Mutations in a minibinder against ubiquitin-related modifier 1

The target was ubiquitin-related modifier 1.

Target sequence: MAGTMTIKLVFSGGLELLFGNERNQSVLIPPFVPSDNSTHSSPDTPSTGETKAADLEYLIYHLRDHVLKERPELFMENGTIRPGILVLINNTDWELEGEGSYQLCNNDEIVFISTLHGG

Starting binder sequence: QSVEEAARKYPLPEAVLVLDEEVAEIVGRVLRQLVIRRARERGVKFGEEVVVEVRLEDGLLSISLFAESSSPEVLEEFVRHLREKFR

The two are predicted to dock like this:
């Protein structure tokens, strides 16, 4: 039996508005996921047969597809998090942990903080 | 001698609009961590300390970096990176 991970989520800086004003949430993430981060079939229909350890990239797509309530273009851009959103993995900027390639651990806390741009 | 650059102030070229001081404080902490990490990765020695000054005025965030560096080019590269990060 694969051990499902609990990932704690915090949305801030106005980003919580895109997530139903629920600043703090948790999601259950399987420890292994399909290697291609495209739209997934059900768990019983693997696309290529290849799997990977669940990483932050998978989580970001999962949030876009299953948790986000509106305006996905304000969360993701060009296959990754939108510029101007800070991503903290256990209080450390995701740039220091490998960004989307960071392998998730049970009870990780991922914080998404929107900063607004003035032009 | 050439590595003893004067402290440099690099205001970010674009104001980053944030809604509250908690976010501004987190941004300041994150930027300090990134500057220090990048300097260490490149073998750059700092003088006394790295200072990240973050000001929130009228909903606009101004970020200034002050650092003495044995390689000012590393600081300039980092500033360009921040411009992309907060694009």
């Amino acid at each position: 039996m694969a051990g499902t991970m609990t990932i704690k989520l915090v949305f801030s800086g106005g980003l919580e508005l895109l997530f139903g004003n629920e600043r703090n949430q948790s999601v259950l993430i399987p420890p292994f996921v399909p290697s291609d981060n495209s739209t997934h079939s059900s768990p019983d229909t693997p696309s290529t047969g290849e799997t990977k350890a669940a990483d932050l990239e998978y989580l970001i797509y999962h949030l876009r597809d299953h948790v986000l309530k509106e305006r996905p273009e304000l969360f993701m851009e060009n296959g990754t998090i939108r510029p101007g959103i800070l991503v903290l993995i256990n209080n450390t900027d995701w740039e220091l942990e490998g960004e989307g390639s960071y392998q998730l651990c049970n009870n990780d806390e991922i914080v998404f903080i929107s900063t607004l741009h003035g032009g | 001698q050439s590595v003893e650059e004067a402290a440099r102030k690099y205001p970010l070229p674009e104001a980053v609009l944030v809604l509250d001081e908690e976010v501004a404080e987190i941004v300041g902490r994150v930027l300090r961590q990134l500057v220090i990490r990048r300097a260490r990765e490149r073998g750059v020695k700092f003088g006394e300390e790295v200072v990240v000054e973050v000001r929130l005025e009228d909903g606009l965030l101004s970020i200034s970096l002050f650092a003495e560096s044995s390689s000012p080019e590393v600081l300039e590269e980092f500033v360009r990176h921040l411009r992309e990060k907060f694009r």

All structures and binding effects described here were computed, and none was measured.

1. The p.Arg38Glu mutant was predicted to bind worse than the starting design, which remained the incumbent. Arg38, in the binder's second helix, had only grazed target Glu95, and with glutamate there the binder could not be placed reliably. Putting a negative charge beside an acidic target residue probably introduced repulsion.

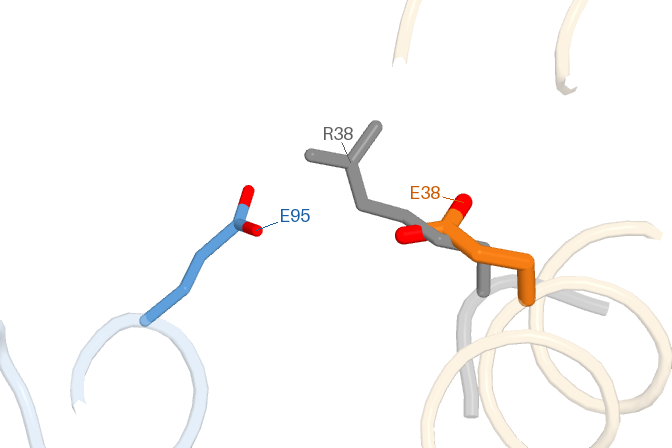
The p.Arg38Glu mutation beside target Glu95, with the old side chain in gray, the new one in orange and the target in blue. In every panel, a dashed line is a polar contact in that particular model; the text goes by what most predictions agree on, which may be fewer bonds.

2. The p.Glu22Ile/p.Arg37Lys/p.Arg87Ile mutant left predicted binding about unchanged and was not kept. In helix 2, Ile22 gave up a salt bridge to target Arg23, while Lys37 rested on target Leu96 as arginine had. At the binder's C-terminus, Ile87 lost a salt bridge to target Glu77 and a backbone hydrogen bond to target His117. The binder shifted, losing contacts with target Ile113 and Asn91 but bringing its Val30 against target Leu88. The contacts did not explain why so many losses cost so little.

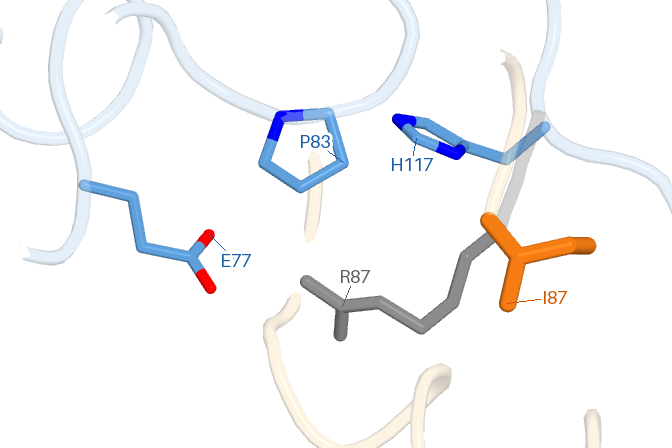
The p.Arg87Ile mutation with target Glu77, Pro83 and His117.

3. The calculation disfavored p.Gln33Ser. Gln33, in helix 2, had lightly brushed target Asn91, Asp93 and Leu96, and the mutant had no dependable binding position. Serine may have been too short to reach this patch, although such faint contacts offered little explanation.

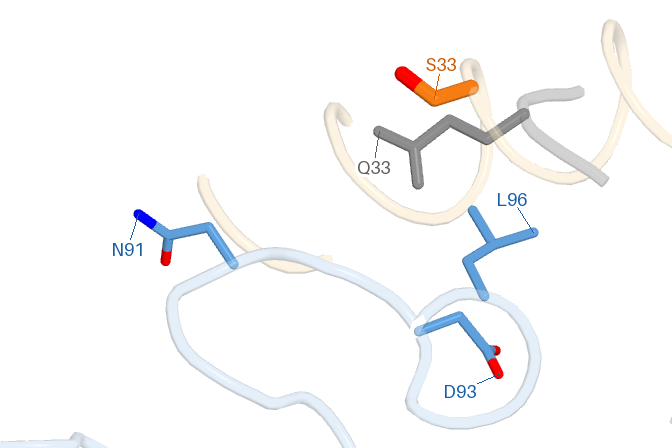
The p.Gln33Ser mutation with target Asn91, Asp93 and Leu96.

4. The p.Phe86Gln mutation was predicted to weaken binding. Phe86, in helix 3, had packed against target Leu86 and Thr115 while its backbone hydrogen-bonded to target His117. No convincing complex emerged with glutamine. It offers the same backbone groups, so the likelier loss was the ring's broad nonpolar surface.

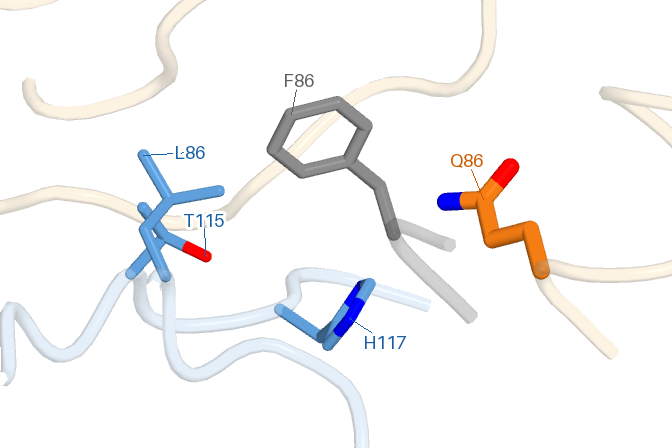
The p.Phe86Gln mutant laid onto the incumbent's pose, with target Leu86, Thr115 and His117.

5. With p.Gln33His, the design was predicted to bind worse. Glutamine's glancing contacts with target Asn91, Asp93 and Leu96 gave way to an uncertain placement. Since both a small side chain and a ring had now fared worse here, glutamine's combination of reach and flexibility may have mattered.

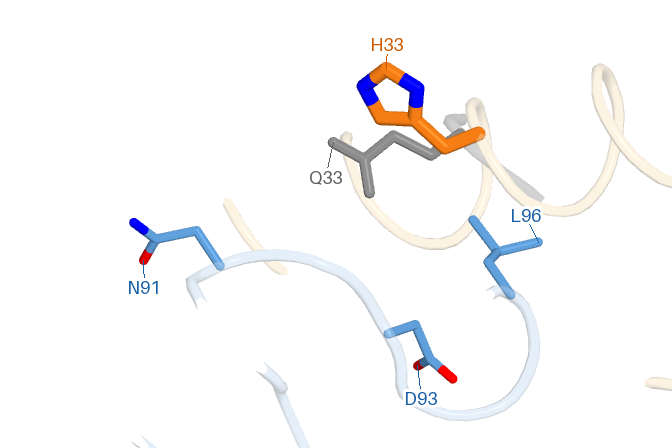
The p.Gln33His mutant laid onto the incumbent's pose, with target Asn91, Asp93 and Leu96.

6. The p.Lys85Tyr mutation was predicted to destabilize the complex. Lys85, in helix 3, had formed salt bridges with target Asp93 and Glu95 and a backbone hydrogen bond with target Gly84. Tyrosine has no positive charge to offer that acidic pair, which plausibly explained why the mutant found no clear docking position.

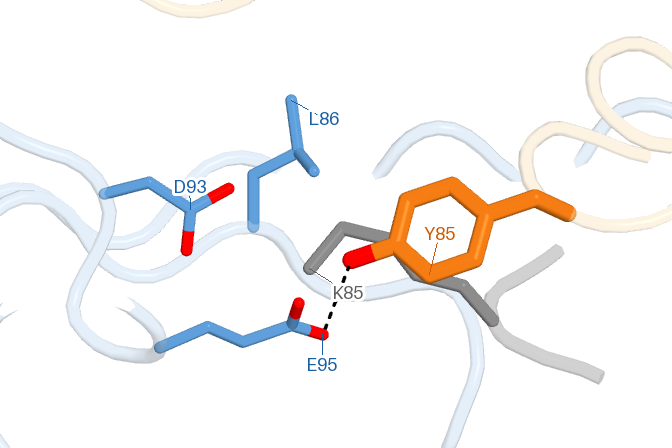
The p.Lys85Tyr mutation with target Leu86, Asp93 and Glu95.

7. The p.Val30Leu/p.Leu34Ile/p.Arg37Tyr mutant was disfavored by the calculation. Along one face of helix 2, Val30 had leaned on target Asp93, Leu34 on target Asp93, Glu95 and Leu96, and Arg37 on target Leu96. The reshaped binder could not be docked with confidence. The fit of this face may have suffered, but no single mutation could be blamed.

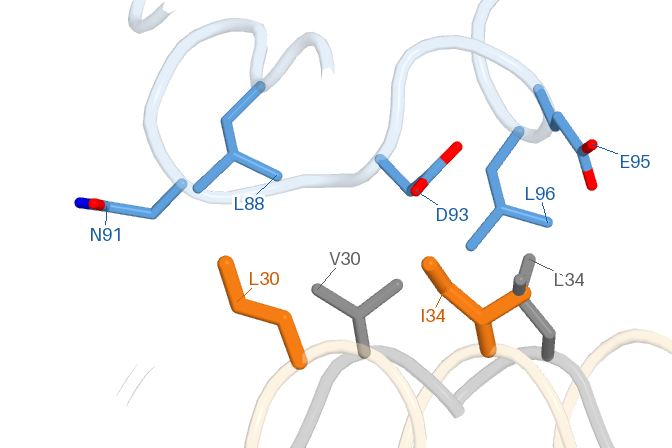
The p.Val30Leu/p.Leu34Ile mutations laid onto the incumbent's pose, with target Leu88, Asn91, Asp93, Glu95 and Leu96.

8. The p.Glu14Phe mutant was predicted to bind far better and became the incumbent. Glu14, in the loop before strand 1, had made no lasting target contact, whereas Phe14 lay against Gly118 and Gly119 at the target's C-terminus. New backbone hydrogen bonds joined binder Ala15 to target Gly119, binder Leu17 to target His117, and binder Phe86 to target Gly118. Glycines leave their backbone exposed to a flat ring, so phenylalanine probably helped hold the tail where it could pair with the binder. Removing a negative charge near the terminal carboxylate may also have helped.

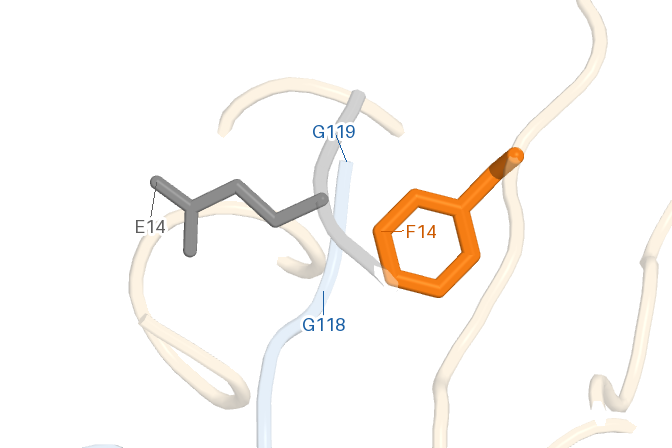
The p.Glu14Phe mutation with target Gly118 and Gly119, the old binder laid onto the new pose.

9. The p.Phe86Ile mutation was predicted to weaken binding greatly relative to the new incumbent. Isoleucine still met target Leu86 and Thr115, but its backbone bonded to target Thr115 instead of Gly118. The binder shifted, gaining packing on target Leu86 and Leu88 while its Phe14 and Ala15 lost their hold on the terminal glycines. Hydrophobicity alone seemed insufficient here, and the ring's shape probably helped align the binder with the tail.

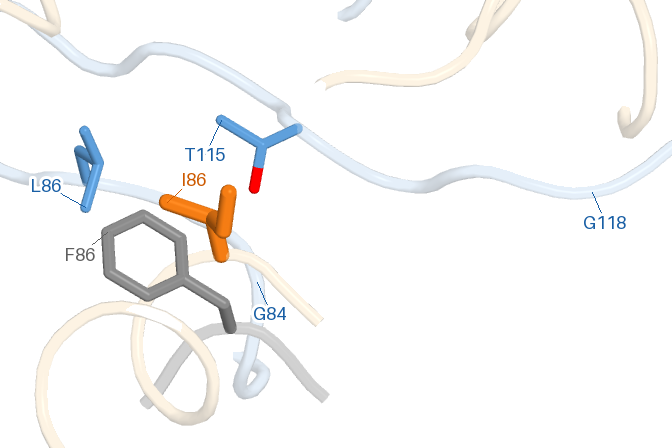
The p.Phe86Ile mutation with target Gly84, Leu86, Thr115 and Gly118.

10. The calculation strongly disfavored p.Phe14Glu/p.Leu17Phe/p.Asp20Glu. The mutant, which had no reliable placement, lacked the ring that had covered target Gly118 and Gly119. It also enlarged Leu17 in strand 1, whose backbone had paired with target Leu116 and His117, and lengthened Asp20, a loop residue without a steady partner. Reversing the earlier gain was a likely cause, though the other mutations could have contributed.

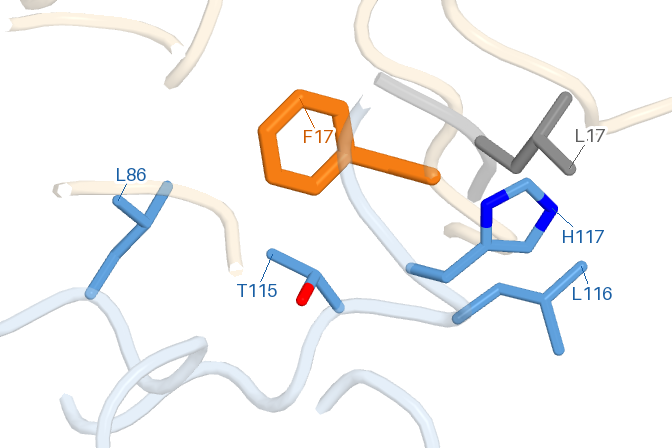
The p.Leu17Phe mutation with target Leu86, Thr115, Leu116 and His117.

11. The p.Val23Phe/p.Val27Ala/p.Val30Leu mutant was predicted to bind far worse. In helix 2, Val23 had sat against target Ile113, Val27 had skimmed target Leu86 and Thr115, and Val30 had contacted target Leu86 and Asp93. No trustworthy arrangement remained. Enlarging the outer valines while shrinking the middle one may have made this face too uneven, but their effects could not be separated.

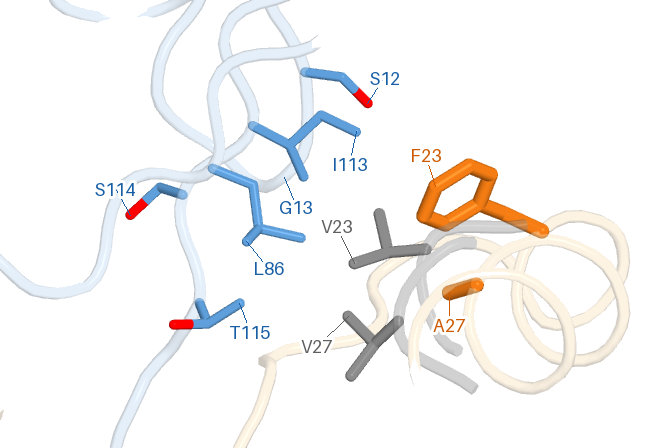
The p.Val23Phe/p.Val27Ala mutations laid onto the incumbent's pose, with target residues including Leu86, Ile113 and Thr115.

12. The p.Arg87Asn mutation was predicted to destabilize the complex severely. The binder's last residue lost its salt bridge to target Glu77 and its packing on target Pro83. Although binder Val30 gained contact with target Leu88, binder Phe14 left the terminal glycines and binder Leu17 lost its bond to target His117. Arg87 may have supported the grip on the tail, which would fit its replacement being tolerated in mutant 2, before that grip had formed.

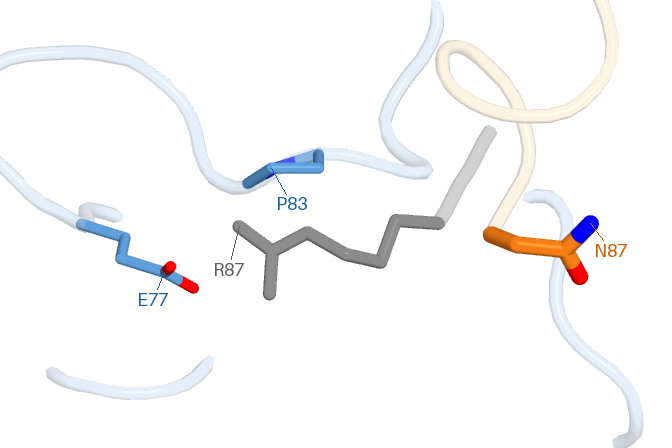
The p.Arg87Asn mutation with target Glu77 and Pro83.

13. Together, p.Val23Asp/p.Leu61Phe/p.Val79Ile were predicted to strengthen binding, and all three joined Phe14 in the incumbent. Asp23, in helix 2, retained valine's packing on target Ile113 and added hydrogen bonds to target Ser12 and the backbone of target Gly13. A carboxylate suits such hydroxyl and amide donors. Binder Glu22 lost its salt bridge to target Arg23. Positions 61, in strand 3, and 79, in helix 3, had no steady target contact before or after. Asp23 offered the most visible explanation, but it was not tested alone, and the others could have acted through the fold.

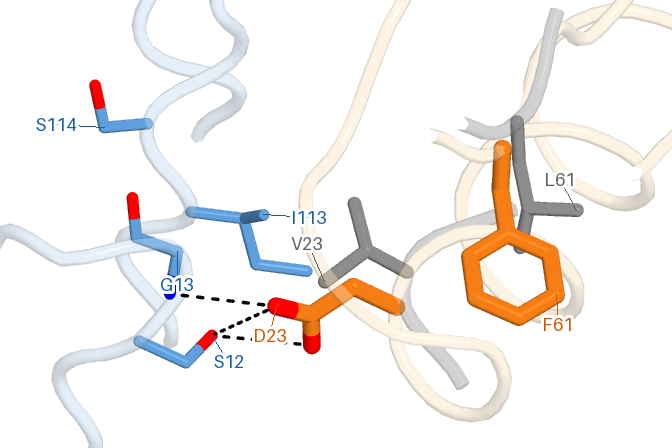
The p.Val23Asp/p.Leu61Phe mutations with target Ser12, Gly13, Ile113 and Ser114.

14. With p.Asp20Glu, the design was predicted to bind far worse than the updated incumbent. Asp20, in the loop after strand 1, had lacked a stable target contact, but the longer glutamate came close to target Glu16, suggesting repulsion. The strand also rearranged. Binder Val16 and Val18 left target Thr115 and binder Leu17 lost its backbone bond to target Leu116, while Val16 bonded to target Gly118 and Leu17 moved onto Thr115.

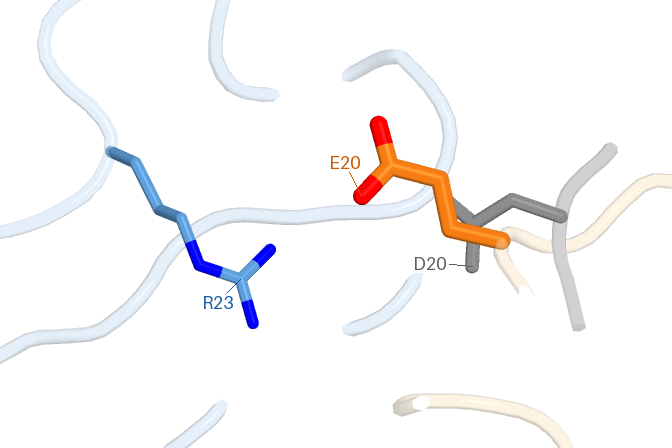
The p.Asp20Glu mutation with target Arg23.

15. The p.Glu22Asp/p.Val27Ser/p.Arg83Pro mutant was heavily disfavored by the calculation. In helix 2, Glu22 had only brushed target Arg23, and Val27 target Leu86 and Thr115, while Arg83 in helix 3 had rested on target Gly119. The mutant's binding position was unresolved. Proline may have distorted the helix carrying binder Lys85 and Phe86, although its effect was not isolated.

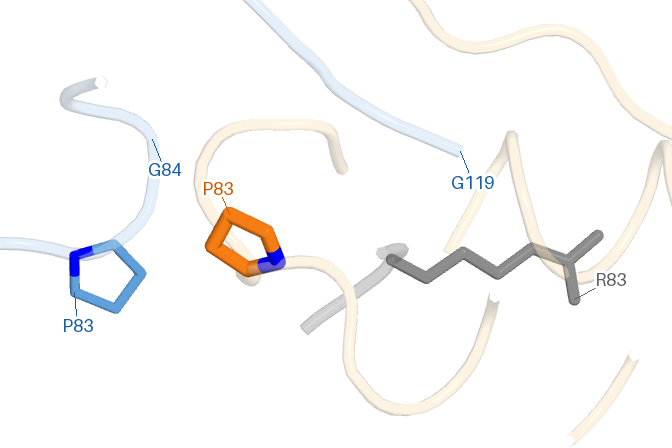
The p.Arg83Pro mutation laid onto the incumbent's pose, with target Pro83, Gly84 and Gly119.

16. The p.Arg29Leu mutant was predicted to bind about as well as the incumbent, which stayed. Neither side chain at this helix 2 position engaged the target consistently. Nearby, binder Gln33 gained hydrogen bonds to the backbones of target Asn91 and Asp93 and packed against target Leu96, showing that extra contacts need not improve a prediction.

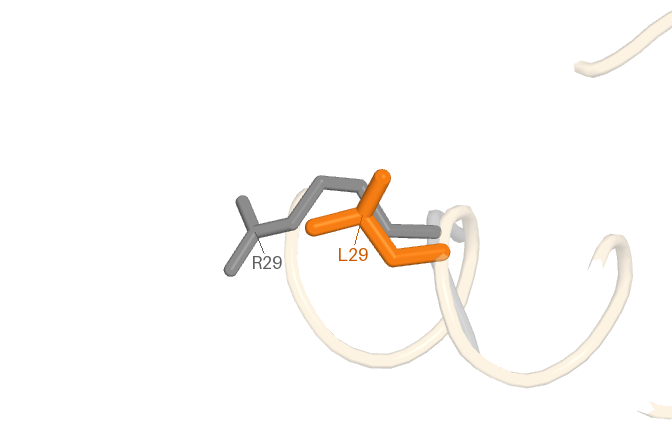
The p.Arg29Leu mutation, with no target residue near enough to draw.

17. The combination p.Leu17Ser/p.Leu60Val/p.Phe86His was predicted to weaken binding sharply. Leu17 in strand 1 and Leu60 in strand 3 had both packed against target Leu116, and Phe86 against target Leu86 and Thr115. The mutant yielded no credible complex. Smaller or more polar side chains probably eroded the nonpolar seat for the target's tail, though each mutation's share was unknown.

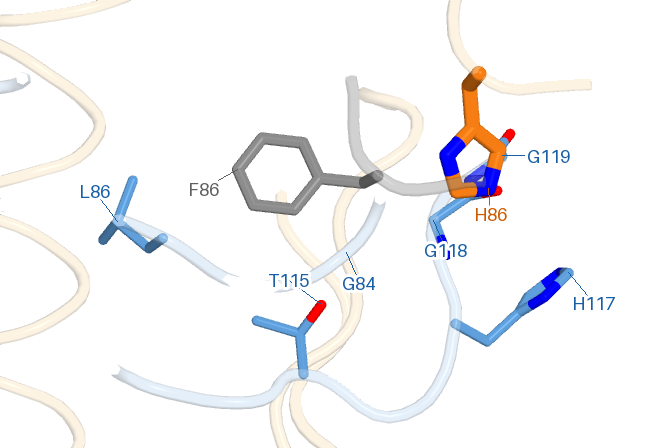
The p.Phe86His mutation laid onto the incumbent's pose, with target residues including Leu86, Thr115 and Gly118.

18. The calculation was essentially indifferent to p.Arg42Lys, and it was not carried forward. This helix 2 position kept its positive charge and had no persistent target contact either way. Binder Arg37 gained a hydrogen bond to the backbone of target Glu95, without evident benefit.

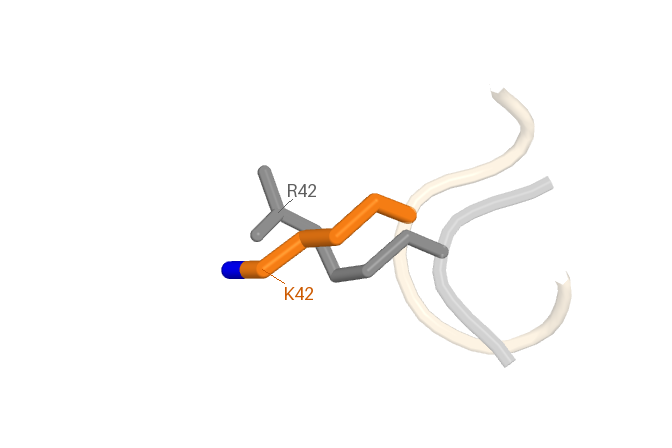
The p.Arg42Lys mutation, with no target residue close enough to show.

19. The p.Ile26Phe mutation was predicted to destabilize the complex greatly. Ile26, in helix 2, had fitted against target Ile113, whereas phenylalanine met target Val111 and the binder shifted. Binder Ala15 and Val27 gained contacts, but binder Leu17 and Asp23 lost hydrogen bonds to target Leu116 and Gly13, respectively, and binder Val18 left target Thr115. The ring was probably too bulky for the original fit.

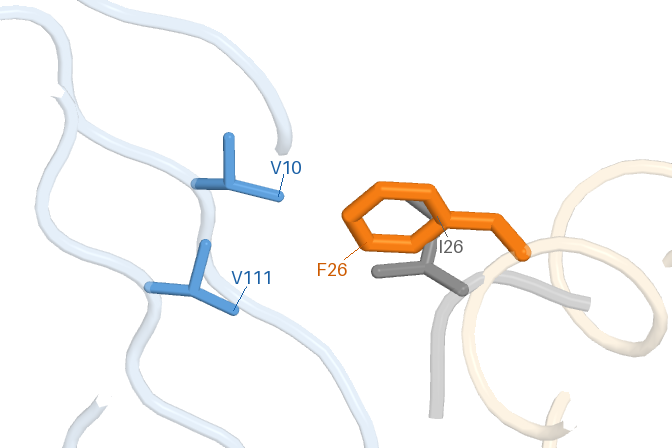
The p.Ile26Phe mutation with target Val10 and Val111, the old binder laid onto the new pose.

The best design overall was mutant 13, carrying p.Glu14Phe/p.Val23Asp/p.Leu61Phe/p.Val79Ile. It was predicted to bind far better than the starting design, and its interface was modelled with confidence.

Final binder sequence: QSVEEAARKYPLPFAVLVLDEEDAEIVGRVLRQLVIRRARERGVKFGEEVVVEVRLEDGLFSISLFAESSSPEVLEEFIRHLREKFR

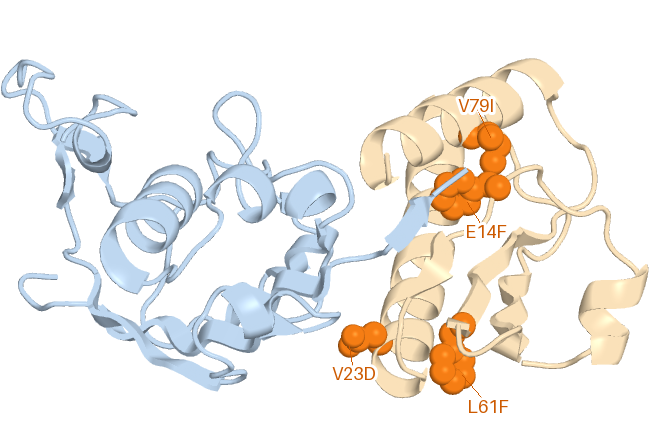
The whole final complex, with the target in pale blue, the binder in pale orange and side chains that differ from the start as orange spheres.

Above all, the predictions favored a binder that held the target's C-terminal tail, from Thr115 to Gly119. On the binder, that meant an aromatic ring at position 14 over the glycines, backbone pairing through Ala15 and Leu17, and phenylalanine at 86. Nonpolar binder residues completed the seat, with valines 16 and 18 against target Thr115 and leucines 17, 19 and 60 around target Leu116.

Beyond the tail, they favored positive binder side chains at 85, facing target Asp93 and Glu95, and at 87, facing target Glu77. Helix 2 presented aliphatic Ile26, Val30 and Leu34 alongside Gln33. Its Asp23, favored in company with binder Phe61 and Ile79, supplied a hydrogen-bond acceptor for target Ser12 and Gly13.

Binder positions 29 and 42 tolerated the mutations tried. The predictions argued against glutamate at binder positions 20 and 38, a bulky ring at 26, serine or histidine at 33, and the tested replacements of Lys85 and Phe86. More generally, they disfavored mutations that gained packing elsewhere at the expense of the hold on the target's tail.